# Mutating a nanobody against a deazaflavin-dependent oxidoreductase

The target, a nitroreductase family deazaflavin-dependent oxidoreductase from Anaerolineae: MMNQIRYFNKRFLNKLLRKLVYLPFGPFALVKHLGRKSGKAYETPIMAFPIQGGFLIALTYGPQVDWYQNVKAAGHCELVWHNKPFVVSQLEAVEPAAAVPLFPQPQRTILKSMGLVHDFVKMSTA

The starting nanobody: QVQLQESGGGLVQAGGSLRLSCAASGNIRSFFAMGWYRQAPGKEREFVAAIYRNGKANYADSVKGRFTISRDNAKNTVYLQMNSLKPEDTAVYYCASSSHDYWGQGTQVTVSS

Predicted starting complex, target first:
């Protein structure tokens, strides 16, 4: 029973996150994107915080993850935040010093305590 | 609701050309991309090409250099120009929105040898 903790990590978290993205509150959103090579439609849970003109995203797994590479290659994606769809028209990296203060508490403290203060992106919406 | 309608399919000899059209009832600029997909009998549907909102295009390796995707925003239409057709290109061709929420009914392309 204790040996199963490793098996809960990614599979359990992904199942839980897929449920959390449909809440009408909280920090989770769903990025819809197309594979750069396959053209397949993918849906990836992420953390998004609304700001003026769009959303601020913390890249918790860094900038090399497939979803971010797909969205960067396209220059566009769809973001579903609190069950509302937004077309993302522009993405730009944001320096941590400019990005971290824009998060409200307790999210700002959580990001700092987890060391997730390195990679941020602004998603501009139409 | 957006409706997508493909046209331009047909029978063509190997080496020939066809141009497919995908007319949309809604504004195609509301999607971040539009794409073409195809399905041959007994096979899984596969990606052919996509055109993104910014005008960039992306192609499957099997069609790169032979097929060209384009769009006309004023006519709300996406096109697929298919050149140097091969029997292996025989399939039903579908137009789809980037979210894959909207699909056309498909148009048959048959390439004879």
């Amino acid at each position: 029973m204790m040996n199963q903790i490793r098996y809960f990590n990614k599979r359990f978290l992904n199942k839980l996150l897929r449920k959390l993205v449909y809440l009408p509150f909280g920090p989770f959103a769903l990025v819809k994107h197309l594979g750069r090579k396959s053209g397949k439609a993918y849906e990836t849970p992420i953390m998004a915080f609304p700001i003026q003109g769009g959303f601020l995203i913390a890249l918790t797994y860094g900038p090399q993850v497939d979803w971010y590479q797909n969205v960067k290659a396209a220059g566009h994606c769809e973001l579903v935040w609190h069950n509302k769809p937004f077309v993302v028209s522009q993405l730009e990296a944001v320096e941590p010093a400019a990005a971290v203060p824009l998060f409200p508490q307790p999210q700002r403290t959580i990001l700092k305590s987890m060391g997730l203060v390195h990679d941020f992106v602004k998603m501009s919406t139409a | 609701q957006v409706q997508l309608q493909e046209s331009g399919g047909g029978l063509v000899q190997a080496g020939g050309s066809l141009r497919l059209s995908c007319a949309a009832s809604g504004n195609i600029r509301s999607f971040f991309a539009m794409g073409w997909y195809r399905q041959a009998p007994g096979k899984e549907r596969e990606f052919v090409a996509a055109i993104y909102r910014n005008g960039k295009a992306n192609y499957a390796d099997s069609v790169k250099g032979r097929f060209t995707i384009s769009r006309d925003n004023a006519k709300n239409t996406v096109y697929l120009q298919m050149n140097s057709l091969k029997p292996e290109d025989t399939a039903v061709y579908y137009c789809a929105s980037s979210s894959h929420d909207y699909w056309g009914q498909g148009t048959q392309v048959t390439v004879s040898s």

The site spans the target's K32 to A41, two strands joined by a loop, and a second patch around A74, H76, E78 and V87. The nanobody's CDR1 and CDR3 face mainly the first stretch, its framework meets the loop, and CDR2 covers the second patch. Numbering runs sequentially along each chain, without an antibody scheme.

All structures and effects on binding here are computed, based on how a structure prediction model judges the interface, and none is measured. Each mutant is made from the best design so far and compared with it.

## 1. What does N58I do in CDR2?

Prediction: The mutant ranks worse. The binder's N58 hydrogen-bonds to the backbone of target R36, which isoleucine's hydrocarbon side chain cannot do. A polar residue may suit this spot better, though the mutant has no reliable pose to confirm it.

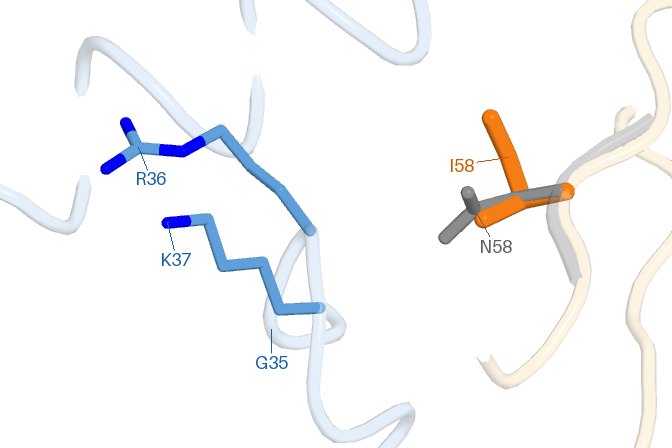
N58I near target G35, R36 and K37, with the old side chain gray, the new one orange and target residues blue. Dashes in these pictures mark polar contacts in a single prediction; the text counts only contacts that most of the models share.

## 2. How do S30A and D101Y fare together?

Prediction: The pair scores below the starting design. In CDR1, S30 only grazes target V87, and in CDR3, D101 only grazes target K32. The mutant's placement is uncertain, and such faint contacts don't explain the drop.

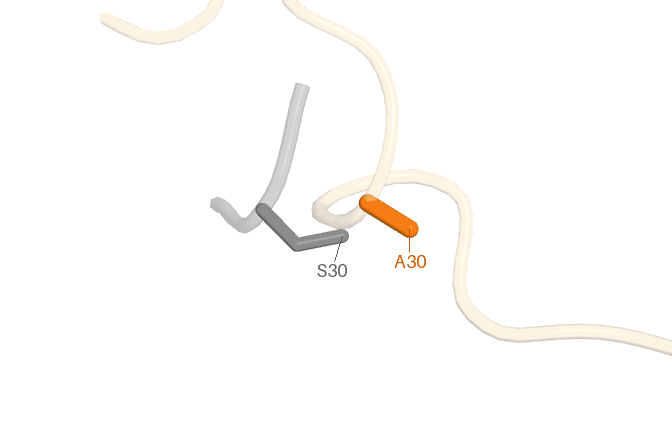
S30A, with no target residue close enough to draw.

## 3. What happens with S98Y in CDR3?

Prediction: It binds more weakly. The binder's small S98 sits at the edge of contact with target L34 and A41. A tyrosine ring may be too bulky there, though the model finds no dependable pose.

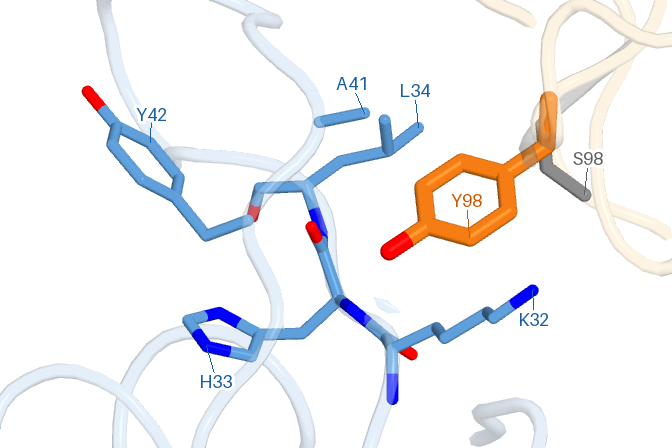
S98Y beside target L34, A41 and Y42.

## 4. What about A33T in CDR1?

Prediction: The mutation is harmful. The binder's A33 lightly brushes target L34. Threonine adds a branch and a hydroxyl, which may fit poorly beside that leucine, but the resulting pose is too uncertain to tell.

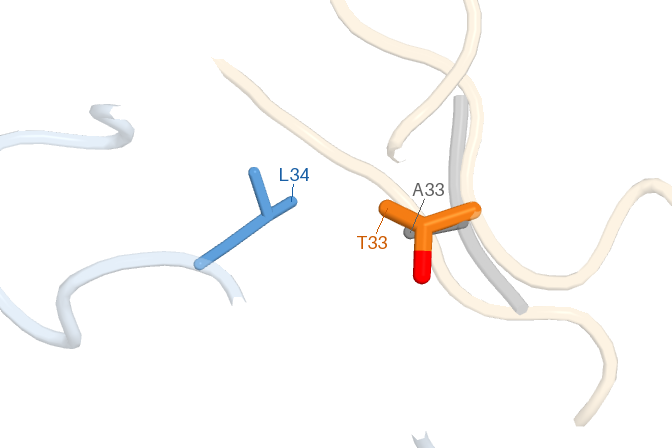
A33T next to target L34.

## 5. Where do N54K and D101S lead?

Prediction: They give a poorer binder. In CDR2, N54 hydrogen-bonds to the backbone of target A74 and lies against H76, bonding to it through its own backbone. D101 hardly reaches target K32. A long, charged lysine could upset the CDR2 contacts, but with two changes and no firm pose, the cause stays open.

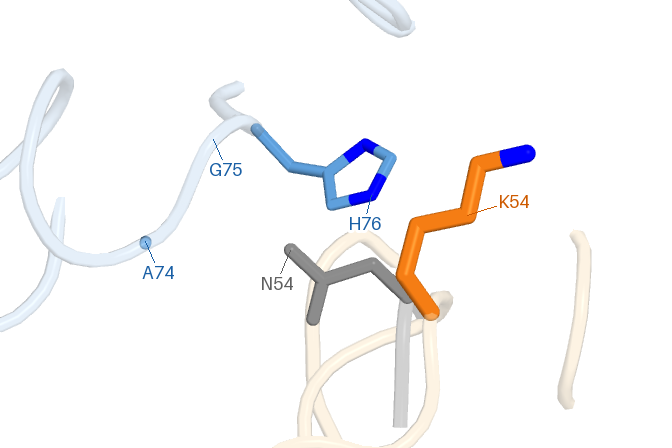
N54K near target A74, G75 and H76.

## 6. What comes of S30F with R53Q?

Prediction: This mutant ranks worse. The binder's R53 rests on target H76 and V87, while S30 just skims V87. The pair shortens and neutralizes one side chain and greatly enlarges the other. No convincing pose emerges, and either change could be responsible.

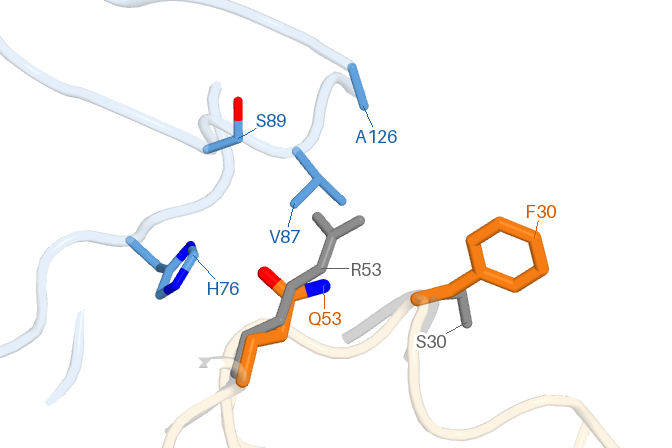
R53Q and S30F, with target H76, V87 and S89.

## 7. What does R53G do in CDR2?

Prediction: It binds more tightly and becomes the best design so far. Glycine gives up arginine's packing on target H76 and V87, and the binder's Y52 now meets H76. Binder N54 loses its bond and packing with H76, and N58 its bond to target R36.

The lost contacts make this gain hard to explain. Glycine's flexibility and lack of bulk may let CDR2 settle differently.

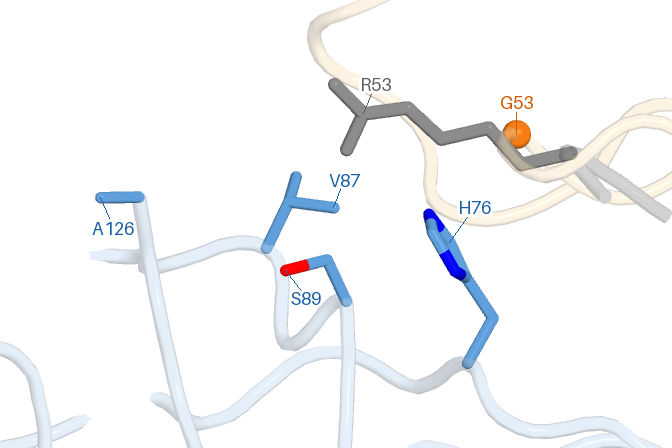
R53G near target H76, V87 and S89.

## 8. And N54Y, next door?

Prediction: The mutant scores far above the best design so far and replaces it. With G53 in place, the binder's N54 makes only glancing contact with target H76. Tyrosine hydrogen-bonds to H76 and packs across H76, C77, E78 and V87. In CDR3, H100 also gains a bond to the backbone of target S38.

A broad ring with a polar tip plausibly suits this mixed polar and hydrophobic surface, covering ground that asparagine cannot reach.

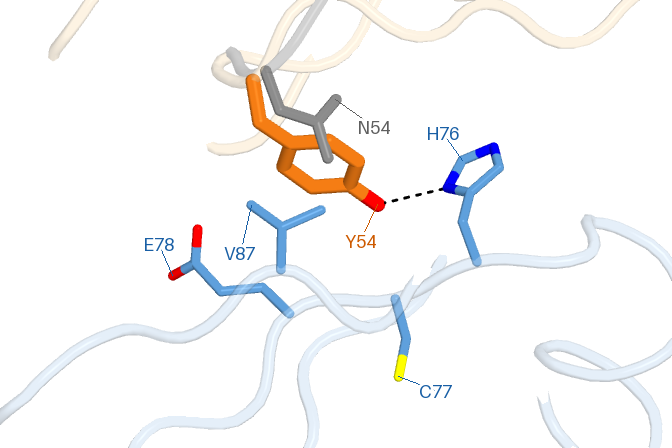
N54Y against target H76, C77, E78 and V87.

## 9. How do S30R and N58S fare?

Prediction: The pair is helpful, and both mutations carry forward. Binder position 30 has no lasting target contact before or after. By now N58 packs on target A74 and hydrogen-bonds to H76. Serine keeps the packing but drops the bond, and the backbone of binder A57 bonds to H76 instead. A smaller residue may let that backbone approach, but neither mutation can be credited alone.

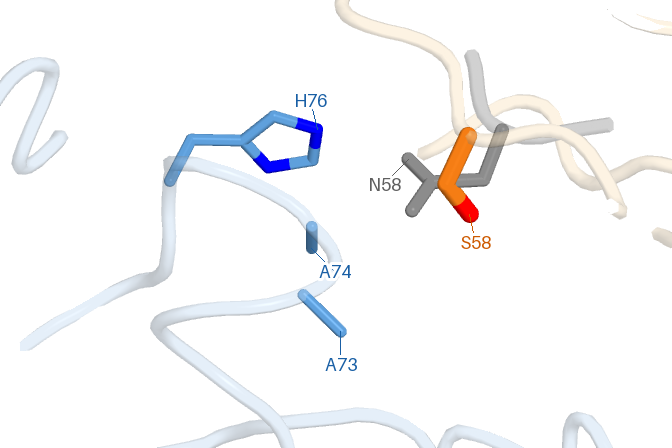
N58S near target A73, A74 and H76.

## 10. What follows from Y52Q with K56S?

Prediction: The mutant is a far poorer binder, with no trustworthy pose. In CDR2, Y52 spans target L34 and H76, while K56 lies along H76. Removing the ring and shortening the lysine probably takes away useful packing, though their shares can't be separated.

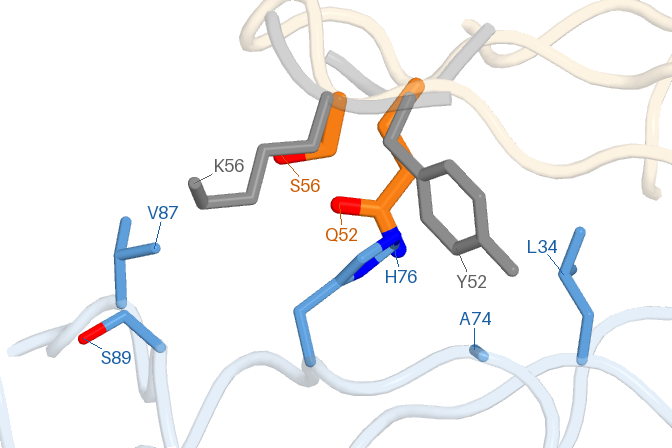
Y52Q and K56S, with target L34, A74, H76 and V87.

## 11. What does R29S do in CDR1?

Prediction: It is harmless, ranking about level, and is not kept. Neither arginine nor serine holds a steady contact with the target, which likely explains why length and charge matter little here.

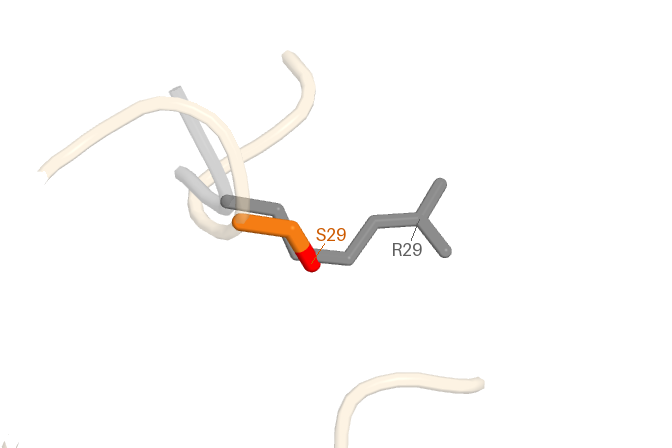
R29S, with no target residue near enough to show.

## 12. What about F32W in CDR1?

Prediction: It binds more weakly. Tryptophan touches the same target residues as phenylalanine: K32, H33, L34, A41 and E78. Elsewhere, binder Y37 and H100 both lose their hydrogen bonds to the backbone of target S38. The larger ring may nudge the nanobody away from that loop while reaching nothing new.

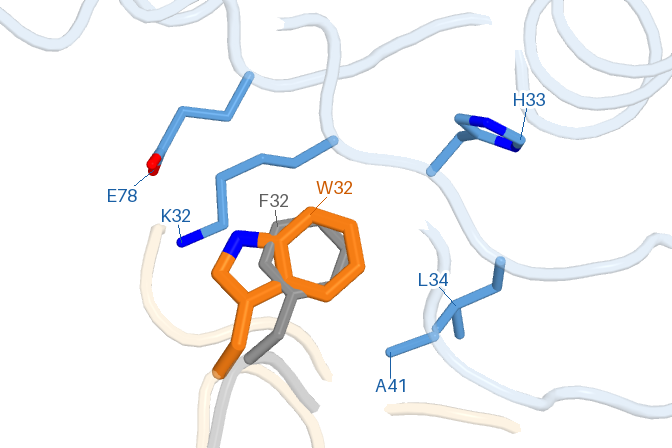
F32W among target K32, H33, L34, A41 and E78.

## 13. What happens with Y54N in the current design?

Prediction: The reversion ranks far worse, and its pose becomes uncertain. Asparagine probably cannot replace tyrosine's reach across target H76, C77, E78 and V87. The design still appears to depend on that ring after S30R and N58S.

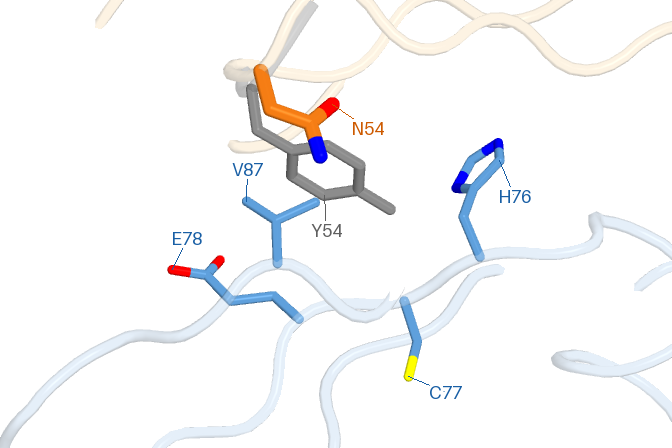
Y54N near target H76, C77, E78 and V87.

## 14. How does Y52F compare?

Prediction: The swap is about neutral, so Y52 stays. Phenylalanine still packs on target L34 and H76, suggesting the hydroxyl is dispensable.

Other contacts trade off. Binder F32 and A33 leave target L34 as F47 reaches it. Binder Y37 loses its bond to target S38 but packs on G39, and binder S58 gains a bond to target H76.

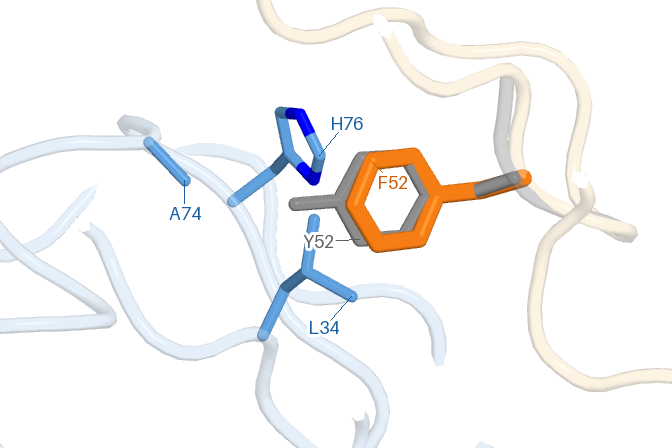
Y52F beside target L34, A74 and H76.

## 15. Where do Y54L and K56F lead?

Prediction: The pair scores far below the best design so far. Leucine keeps only target V87, losing tyrosine's hydrogen bond to H76 and its packing on H76, C77 and E78. F56 touches H76, as lysine does, and adds V87, while binder H100 loses its bond to target S38. Hydrophobic bulk seems a poor substitute for Y54, although K56F may contribute to the drop.

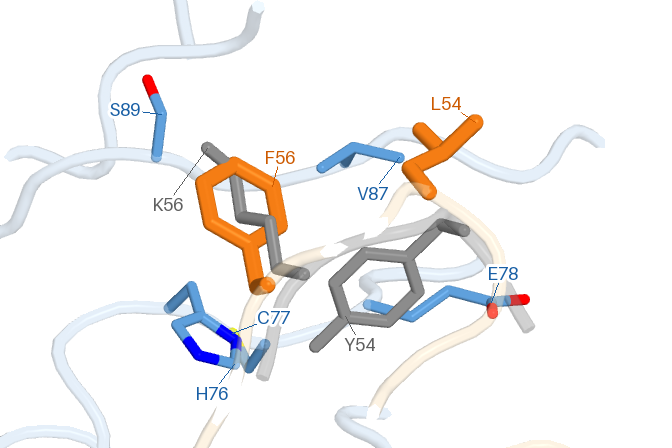
Y54L and K56F, with target H76, C77, E78 and V87.

## 16. What does Y52F do alongside S98I?

Prediction: The combination binds far more weakly. F52 keeps its contacts with target L34 and H76. I98 retains serine's backbone-to-backbone bond with target A41 and adds packing on L34 and A41, but binder F32 loses target K32, H33 and L34.

Since Y52F alone is neutral, suspicion falls on S98I, whose branched side chain may crowd F32 off the strand.

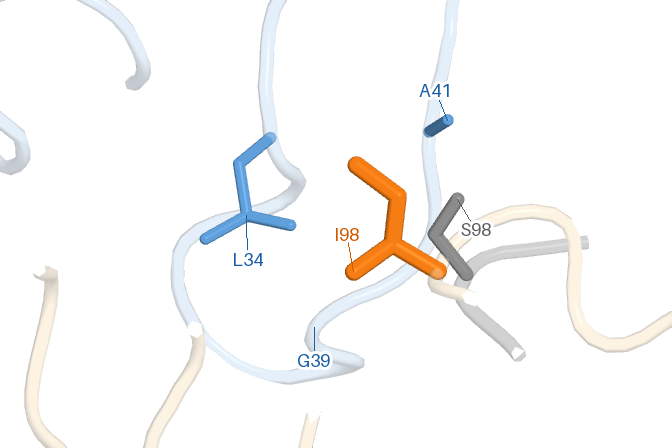
S98I near target L34, G39 and A41.

## 17. What comes of A33P in CDR1?

Prediction: It is very harmful. Alanine packs only on target L34, whereas proline also reaches K32 and A41, and the pose shifts. Binder R30 meets target Y22, and the backbones of R30 and F32 bond to target K32. However, F32 stops packing on K32, H33 and L34. Proline's rigid ring may reshape CDR1 at the expense of that broad aromatic contact.

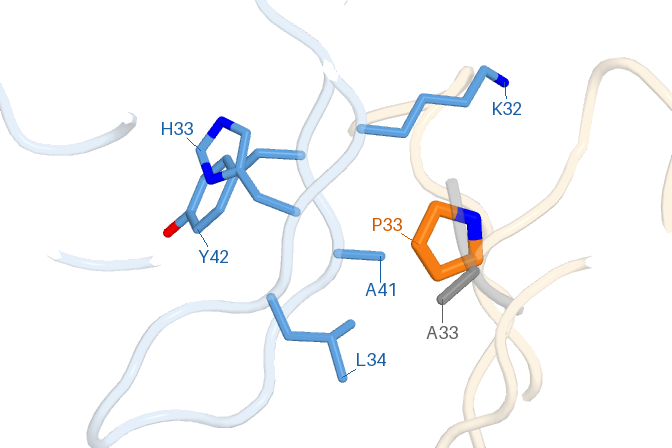
A33P beside target K32, L34 and A41.

## 18. How do F32L and S98Y fare together?

Prediction: The mutant ranks far worse, and the model cannot place it reliably. Leucine offers less surface than binder F32 for the patch around target L34, while tyrosine adds bulk where S98 pairs with the backbone of target A41. S98Y alone is unfavorable in the starting design, so F32L's own share is unclear.

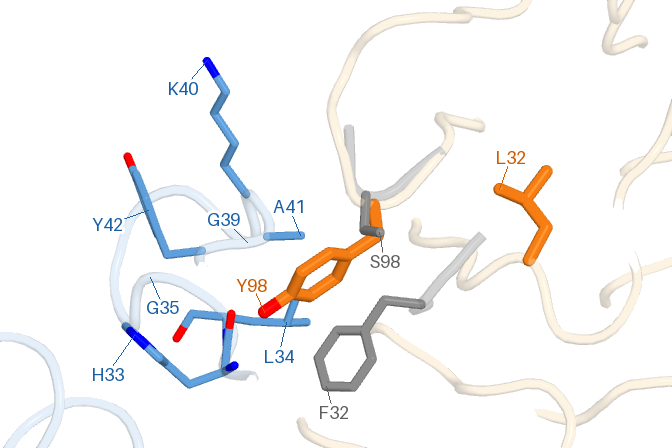
S98Y and F32L, with target H33, L34, K40 and A41.

## What this target wants from a binder

The best design overall is mutant 9, carrying S30R, R53G, N54Y and N58S. It ranks far better than the start, with a confidently modelled interface.

Its sequence: QVQLQESGGGLVQAGGSLRLSCAASGNIRRFFAMGWYRQAPGKEREFVAAIYGYGKASYADSVKGRFTISRDNAKNTVYLQMNSLKPEDTAVYYCASSSHDYWGQGTQVTVSS

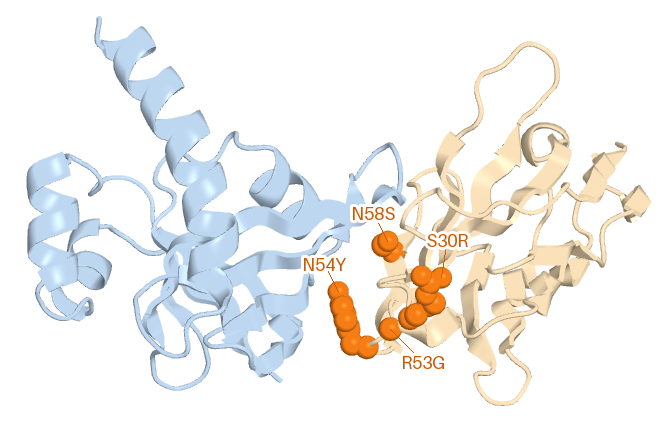
The final complex, with the target pale blue, the binder pale orange and the changed side chains as orange spheres.

The predictions favor three aromatic anchors on the binder. Y54 covers target H76, C77, E78 and V87 and hydrogen-bonds to H76, with glycine preferred to arginine just before it. Position 52 takes tyrosine or phenylalanine across target L34 and H76. F32 lies on the strand from target K32 to L34, where it outranks tryptophan.

Around these anchors, the predictions favor small residues: A33 against target L34, S98 pairing with the backbone of target A41, and perhaps S58 beside target A74. Binder K56 and the backbone of A57 add to the hold on target H76. At the target's S38 and G39 loop, binder Y37 and H100 supply hydrogen bonds and F47 supplies packing.

The changes to avoid, by these predictions, are removing the anchor rings, putting threonine or proline at 33, and adding bulk at 98. New contacts appear to be a bad trade when they pull F32 off its strand.